The target is esterase YbfF from Actinomycetes.

Target sequence: MRTPTEHHATVRGLRLAYLDFGGAGTPLLVLHGHFGRGRQFARLAADLAPDHRVIALDLRGHGHSGRDGDVTPDAYTADVTEFLDDLARSSGPMPVLGHSMGGVIAFRVAARRPDLVSALVVEEGGALNRRPEIADPVLDVRGWVRRAPTLAALRREVESRGIPDATYFLESAHEYADGWGFLFDHDDVTSSQEELIGDWRPDWLGSDCPALLVHGRDSTVLPTDMAEDMARRRPHTVLRTFPGCGHWVHDDDPAGFAETVRDFLGATHATGRR

Starting minibinder: MSELFSKLKDSGLPDEVQREIARKVASGALLERFERLLAKLNAGDLDSISEARKFFSENGLSEEAFDAFIEWRLKQ

The predicted pose of the binder on its target:
């Protein structure tokens, strides 16, 4: 497997880390969700090569990026807008893929700067995130252990908190001097989820670039009716529902996810449309 | 047999993963199965953590070996 190069950029006074998976293909900006980091897209980057060059940003408060306690959707959106604006100076507008929160941030950027975003891929990013439509919009992790003596102990501690499979969090695991912990602050990431409670449908409908909406049929985070409504209401939007996948479609069916994304991106590139 | 153990040592895999694979070879597990494991690792098919967890479970590798593998991958 090819090891990506880690880079850094100062964005709105904060040092953000990103991975450049390299190659001469068309650039694709990818955004993780809560608890995630850019490295989670390594498999996607490998599957999209050589036609696409994946650039994976660690959002503020996540991965190797800086933290300042401001984890609002506006802060994320402003960061990504400035980062993408810098990339676009040399590469032109590019497609943006986002998972979960990253999907919401992606379509918010497209609404505010349609000149920067040539296409959207929204994986499991619901535009309406509130009760009662979403029963549990916040996973409160303030009580999770900060450090464990081994990675296995960290995984078991998370699972003891009612998470049946901590595997989805392990990409953000890190060995600190005092043990294994996560590359996010527990208070910040809980607050970030609280700040994401809201109605983002105006932002979803606020752009008209081609969009692919990826929905896991077994997801408890994006209800099927909501995914169908999002696709029906926004022009130029294709919905792809993955049977047997939950909230992490890129992990549950990585080959199918990559093929679907490749076909979508190929269609938008071949026509030359933006 | 000693050729296969040399390949395993040269793989750079964590010691726990190497020991578990070696035990399966020593217990009469098929040589072809072990070489398929190395091929999947080299192809990057186990970069998905969910796919790695499924692969380890389906091939009778322990949760301890899975955790060692993920720990090793995170340090690459």
């Amino acid at each position: 497997m090819r090891t990506p190069t880690e880079h850094h950029a100062t964005v709105r006074g904060l040092r953000l880390a990103y991975l450049d998976f390299g190659g001469a293909g068309t650039p694709l900006l990818v955004l993780h969700g809560h608890f995630g980091r850019g490295r989670q897209f390594a498999r996607l980057a490998a599957d999209l090569a050589p036609d696409h060059r994946v650039i994976a940003l660690d959002l503020r408060g996540h991965g190797h990026s800086g933290r300042d306690g401001d984890v609002t959707p506006d802060a994320y959106t402003a960061d990504v807008t400035e980062f993408l604006d810098d990339l676009a100076r040399s590469s032109g507008p590019m497609p943006v893929l986002g998972h979960s929160m990253g999907g919401v941030i992606a379509f918010r950027v497209a609404a505010r700067r349609p000149d920067l975003v040539s296409a959207l891929v929204v994986e499991e990013g619901g535009a309406l995130n509130r009760r009662p439509e979403i029963a549990d919009p916040v996973l409160d992790v303030r009580g999770w252990v900060r450090r464990a003596p081994t990675l296995a102990a960290l995984r078991r501690e998370v699972e003891s908190r009612g998470i049946p499979d901590a595997t989805y969090f392990l990409e953000s695991a890190h060995e600190y001097a005092d043990g294994w912990g996560f590359l996010f602050d527990h208070d910040d990431v809980t607050s970030s989820q609280e700040e994401l409670i809201g109605d983002w449908r105006p932002d979803w409908l606020g752009s008209d670039c081609p969009a692919l909406l990826v929905h896991g049929r077994d997801s408890t985070v994006l209800p099927t009716d909501m995914a169908e409504d999002m696709a029906r209401r926004r022009p130029h939007t294709v919905l792809r529902t993955f049977p047997g996948c939950g909230h992490w479609v890129h992990d549950d069916d990585p080959a199918g996810f990559a093929e679907t994304v490749r076909d979508f991106l190929g269609a938008t590139h071949a026509t030359g449309r933006r | 047999m000693s050729e296969l153990f040399s390949k395993l040592k040269d793989s750079g895999l964590p010691d726990e993963v190497q020991r578990e694979i070696a035990r399966k070879v020593a217990s009469g597990a098929l040589l072809e199965r072990f070489e398929r494991l190395l091929a999947k690792l080299n192809a990057g098919d186990l970069d998905s953590i969910s796919e790695a967890r499924k692969f380890f479970s389906e091939n009778g590798l322990s949760e301890e070996a899975f955790d060692a593998f993920i720990e090793w991958r995170l340090k690459q």

All structures and binding effects described here are computed, and none has been measured.

## Step 1: positions 67 and 71

Q: What does D67W+E71L do in the binder's fifth helix?

A: Computed binding goes down sharply, and the starting design stays. Originally, binder D67 forms a salt bridge with target R155 and rests against A152, while binder E71 lies against target L151 and W180. The variant cannot be placed reliably, so its contacts are unknown. Losing the charge pair may matter, but either replacement could be responsible.

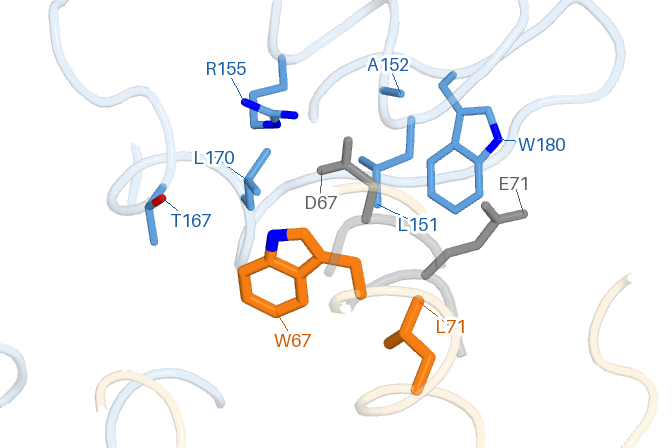
D67W+E71L is laid onto the earlier pose near target L151, A152, R155 and W180, with old side chains gray, new ones orange and target residues blue. These views use one predicted model apiece and draw its polar contacts as dashes; the description keeps to bonds found in a majority of the models.

## Step 2: position 45

Q: How does D45R, a charge reversal in a binder loop, fare?

A: It is predicted to improve binding and is carried forward. The aspartate made a backbone hydrogen bond to target R43. The arginine instead forms a salt bridge with target D47, which plausibly outweighs having the positive R43 nearby. Elsewhere, binder R53 and F66 settle against target T167, while binder S50 leaves target D251.

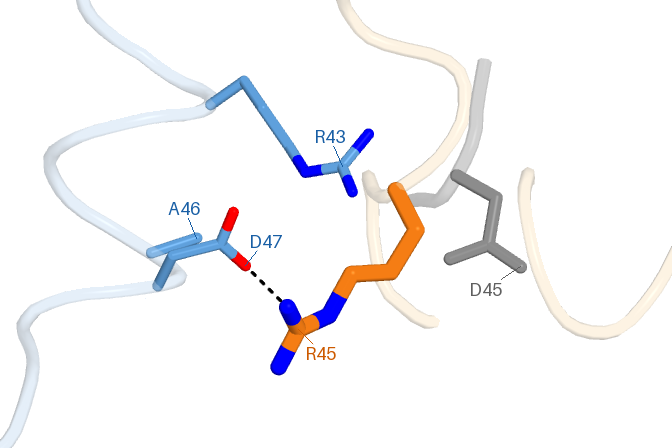
D45R is shown with target R43, A46 and D47.

## Step 3: positions 47 and 70

Q: What follows from D47M+I70L, in that loop and the fifth helix?

A: Computed binding is essentially unchanged, so the D45R design stays. Binder residue 47 only grazes target R43 as either side chain, and leucine at 70 meets target L151 just as isoleucine did. Binder L46 and I49 gain contacts, while binder R53 loses a salt bridge to target E159, and these shifts may cancel.

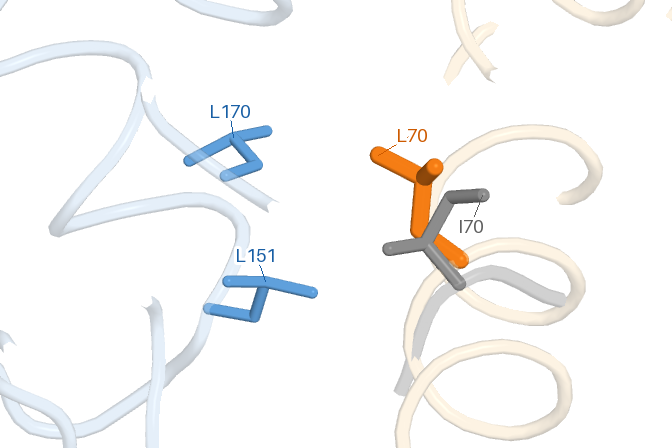
I70L is shown with target L151 and L170.

## Step 4: positions 67 and 74

Q: What comes of D67W+L74M, both in the fifth helix?

A: The pair is expected to reduce affinity and is dropped. Binder W67 spreads over target L151, A152, R155 and L170 but cannot form the aspartate's salt bridge. Binder M74 keeps the leucine's contacts with target E171 and W180, trading L151 for A173. Binder R45 and R53 also lose salt bridges, to target D47 and E159. The broader nonpolar contact apparently fails to repay these losses.

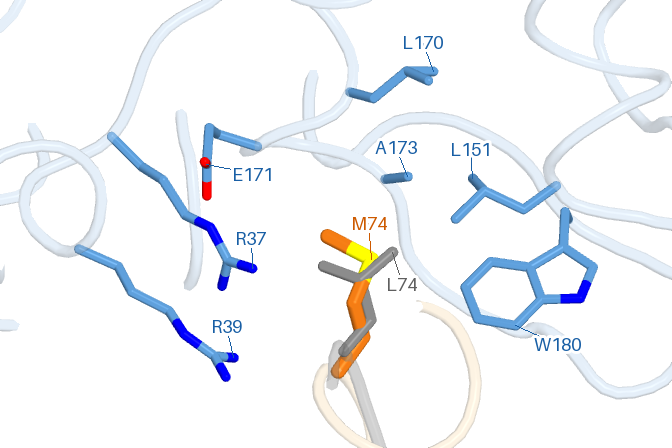
L74M is shown with target L151, E171, A173 and W180.

## Step 5: positions 48 and 51

Q: How does the design respond to S48D+E51D, in the loop and the fourth helix?

A: It is predicted to bind far worse, and both replacements are discarded. Binder S48 sat at the edge of target D251, and binder E51 paired with target R43 while touching P254. No trustworthy arrangement emerges for the variant. A new negative charge beside D251 could be repelled, though the shorter side chain at 51 may also contribute.

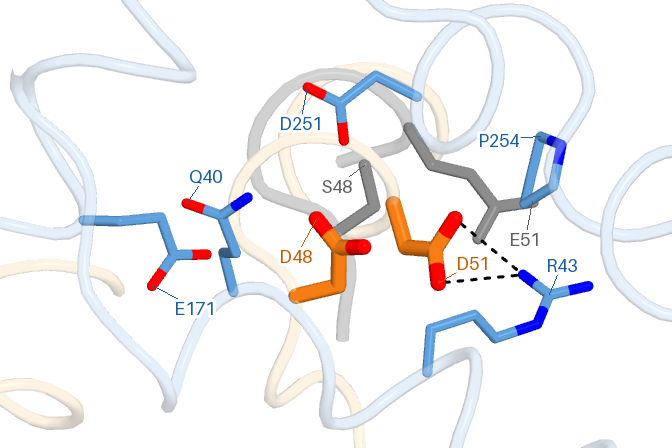
S48D+E51D is shown with target R43, D251 and P254.

## Step 6: positions 47 and 73

Q: What is the effect of D47E+R73F, in the loop and the fifth helix?

A: Computed binding goes down, leaving the D45R design in place. Binder E47 loses the aspartate's faint contact with target R43. Binder R73 had a salt bridge to target E171 and a backbone hydrogen bond to R39, whereas phenylalanine merely leans on R39. Binder R53 and F66 also leave target T167, although I49 and S50 gain contacts. A nonpolar ring may be a poor match for these charged surroundings.

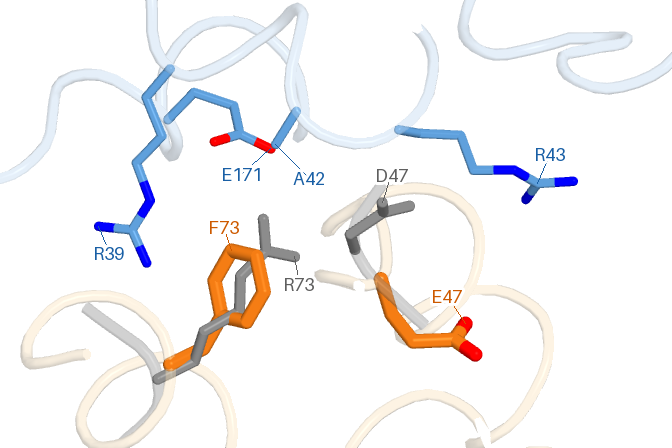
D47E+R73F is shown with target R39, R43 and E171.

## Step 7: positions 67 and 73

Q: Where does D67E+R73L take the fifth helix?

A: This combination is predicted to impair binding severely and is not kept. Binder D67 and R73 had paired with target R155 and E171, respectively. Glutamate preserves the charge with a longer reach, while leucine removes charge altogether. With the variant's position on the target uncertain, neither can be singled out.

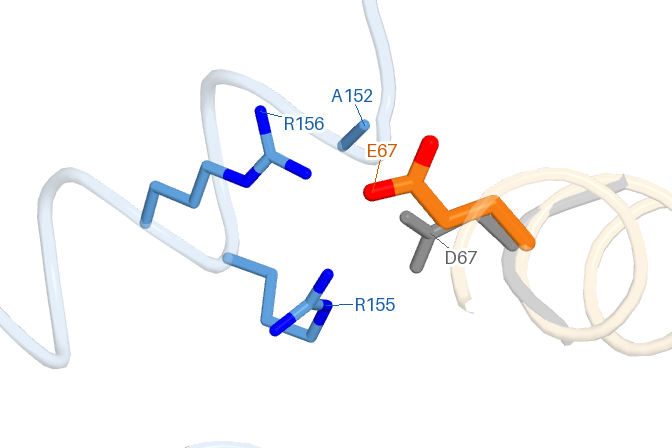
D67E is laid onto the earlier pose beside target A152, R155 and R156.

## Step 8: positions 43 and 73

Q: What happens with A43W+R73Q, in the third and fifth helices?

A: Expected affinity falls, and the best design so far stands. Binder residue 43 has no lasting target contact before or after. Binder Q73 keeps the backbone hydrogen bond to target R39 and removes the like-charge pairing there, but loses the bridge to E171. At target T167, binder R53 gains a hydrogen bond and F66 loses contact. Easing the repulsion seems insufficient, though the tryptophan could act indirectly.

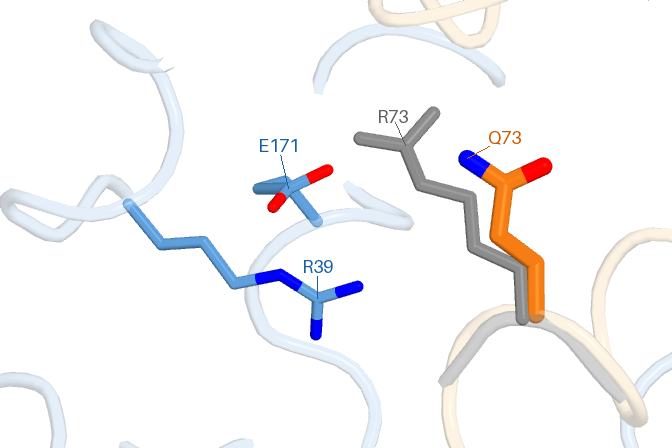
R73Q is shown with target R39 and E171.

## Step 9: positions 63 and 73

Q: What does removing two fifth-helix charges with E63Q+R73L do?

A: Computed binding drops steeply, so the pair is set aside. Binder E63 formed a salt bridge with target R155, and binder R73 with target E171. Neither new side chain can do so, and the complex is too uncertain to inspect. Every variant lacking R73 has fallen behind, which suggests a preference for arginine, but each also carried another replacement.

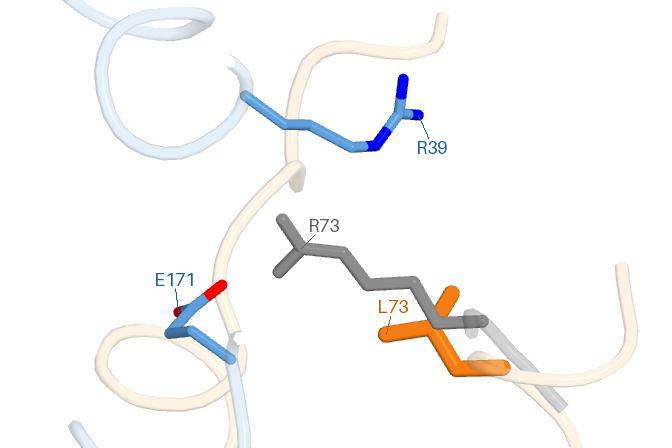
R73L is shown with target R39 and E171.

## Step 10: positions 49 and 51

Q: How does I49F+E51R play out in the fourth helix?

A: The pair is expected to enhance affinity and joins D45R in the best design so far. Binder F49 covers target T167, L170 and E171, as isoleucine did, and its larger ring may fill that surface more fully. Binder R51 exchanges the salt bridge with target R43 for a hydrogen bond to the backbone of D252, still touching P254. Binder S50 gains contact with target Y168. Binder R73 loses its bridge to target E171, so that bridge appears dispensable here.

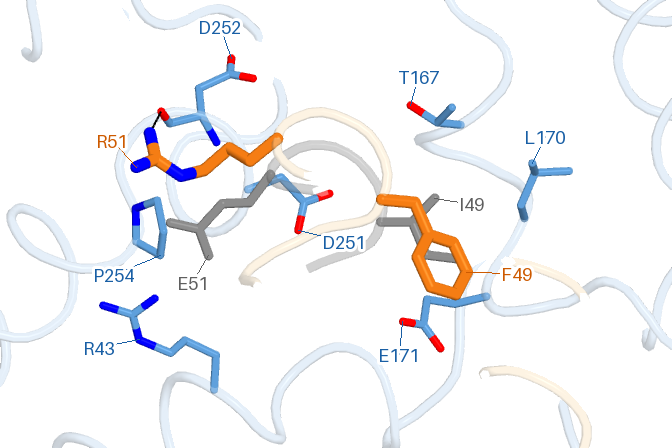
I49F+E51R is shown with target R43, T167, L170, E171, D252 and P254.

## Step 11: positions 48 and 50

Q: What results from S48Y+S50W, where the loop enters the fourth helix?

A: The variant is predicted to bind much worse and is abandoned. Binder S48 hydrogen-bonded to the backbone of target D251, while binder S50 made a backbone hydrogen bond to target T167 and touched Y168. The variant has no dependable placement. Two bulky rings flanking binder F49 may crowd this part of the interface.

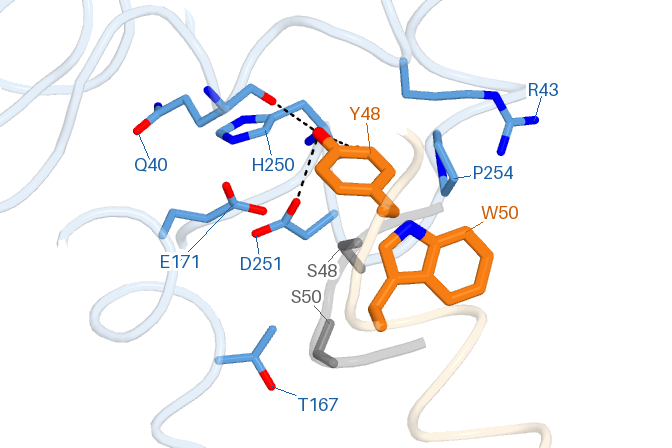
S48Y+S50W is shown with target T167, E171, H250 and D251.

## Step 12: position 48

Q: What about S48N alone, in the binder loop?

A: Computed binding goes down, and serine stays. Asparagine retains both the contact with target D251 and the hydrogen bond to its backbone, so the contacts do not explain the decline. Together with the aspartate and tyrosine variants, this hints that the position favors a small side chain.

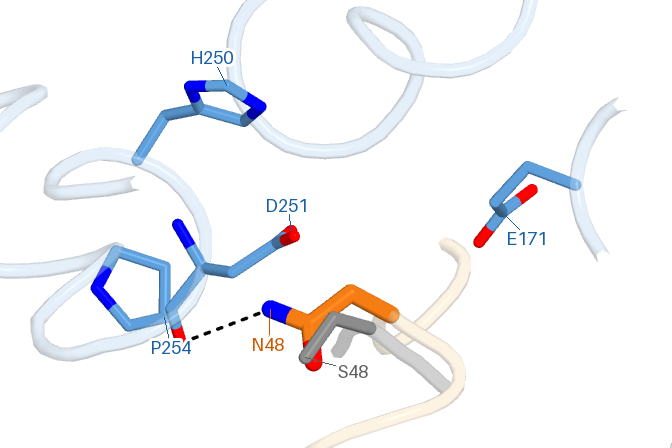
S48N is shown with target H250, D251 and P254.

## Step 13: positions 30 and 50

Q: What does L30S+S50K, in an earlier loop and the fourth helix, bring?

A: Predicted binding improves, and both replacements are carried forward. Binder residue 30 has no steady target contact in either form. Binder K50 keeps the backbone hydrogen bond to target T167 and swaps the Y168 contact for a salt bridge with D252. Binder F49 gains a backbone hydrogen bond to target E171, while binder S48 loses its hydrogen bond to D251. A flexible, positive side chain plausibly suits this acidic patch, although L30S may contribute indirectly.

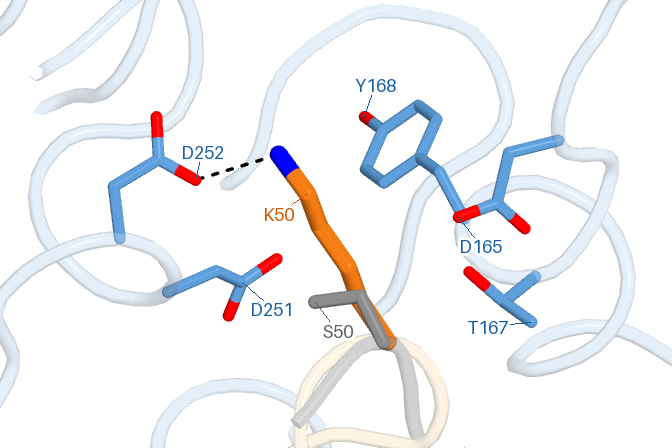
S50K is shown with target T167, Y168, D251 and D252.

## Step 14: positions 67 and 74

Q: How does the fifth helix take D67E+L74F?

A: The pair is expected to reduce affinity greatly and is not adopted. Binder E67 keeps the aspartate's contacts with target A152 and R155 and adds a salt bridge to R156. Binder F74 keeps the leucine's contacts with target L151 and W180 and adds A173. Binder E71 shifts from target W180 to L151. These contacts do not account for so large a decline, though the bigger side chains might unsettle the helix's fit.

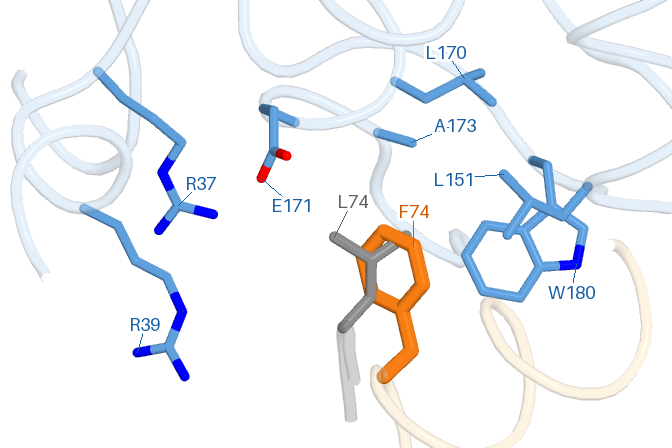
L74F is shown with target L151, A173 and W180.

## Step 15: position 51

Q: What if R51E restores the original fourth-helix residue?

A: Computed binding holds about level, and R51 stays. Glutamate regains the salt bridge with target R43 and still touches P254, but gives up the arginine's contact with D251 and hydrogen bond to the D252 backbone. Binder K50 and R73 lose their backbone hydrogen bonds. Either charge seems to find a partner here, which suggests that I49F drove the gain in step 10, although the design has since changed.

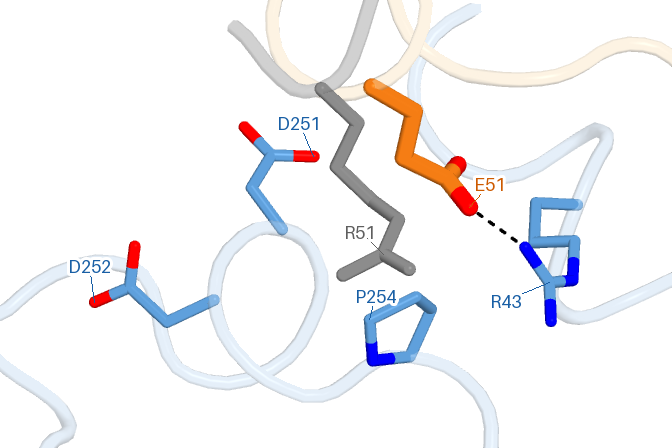
R51E is shown with target R43, D251, D252 and P254.

## Step 16: position 37

Q: What does L37F do in the third helix?

A: It is predicted to improve binding and is kept. Neither side chain makes steady contact with the target. The only new proximity is between binder K40 and target R43, both positive, so the contacts do not explain the gain. The ring may alter packing within the binder.

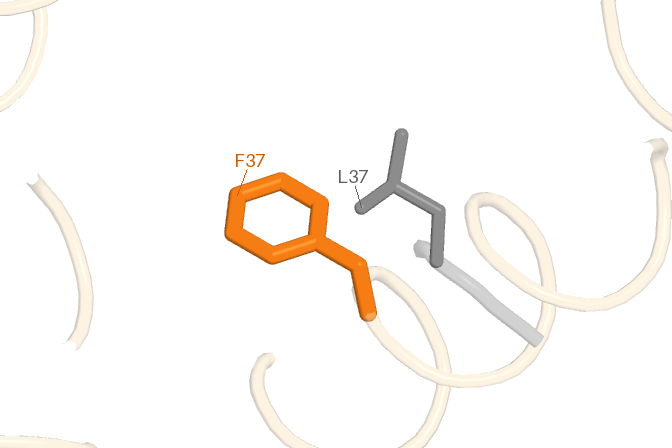
L37F is shown with the old binder laid onto the new pose and no target residue near enough to draw.

## The resulting design

The best design overall carries L30S+L37F+D45R+I49F+S50K+E51R. It is predicted to bind far better than the starting design, with a confidently modelled interface.

Final sequence: MSELFSKLKDSGLPDEVQREIARKVASGASLERFERFLAKLNAGRLDSFKRARKFFSENGLSEEAFDAFIEWRLKQ

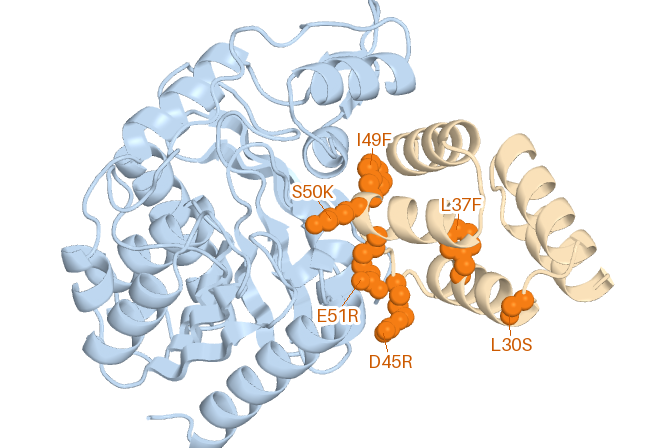
The final complex is shown with the target pale blue, the binder pale orange and side chains that differ from the start as orange spheres.

## What this target wants

The predictions favor an interface carried by the binder's fourth and fifth helices and the loop leading into the fourth. In that region, they favor arginine at 45 to reach target D47, a small serine at 48, phenylalanine at 49 over target T167, L170 and E171, and lysine at 50 beside target D252. Position 51 accepts arginine or glutamate. Binder R53, never replaced, pairs with target E159 and D165.

Along the fifth helix, the favored design keeps acidic E63 and D67 against target R155, F66 against T167, and R73 near R39. Medium-sized aliphatic side chains at 70 and 74 cover target L151, with L74 also reaching W180, and binder K75 pairs with target E175. Away from the interface, phenylalanine is favored at 37.

The predictions argue against enlarging binder S48, flanking F49 with bulky rings, or replacing D67, R73 or L74. Most of that evidence comes from paired replacements, so it is firmer for the combinations than for any one position.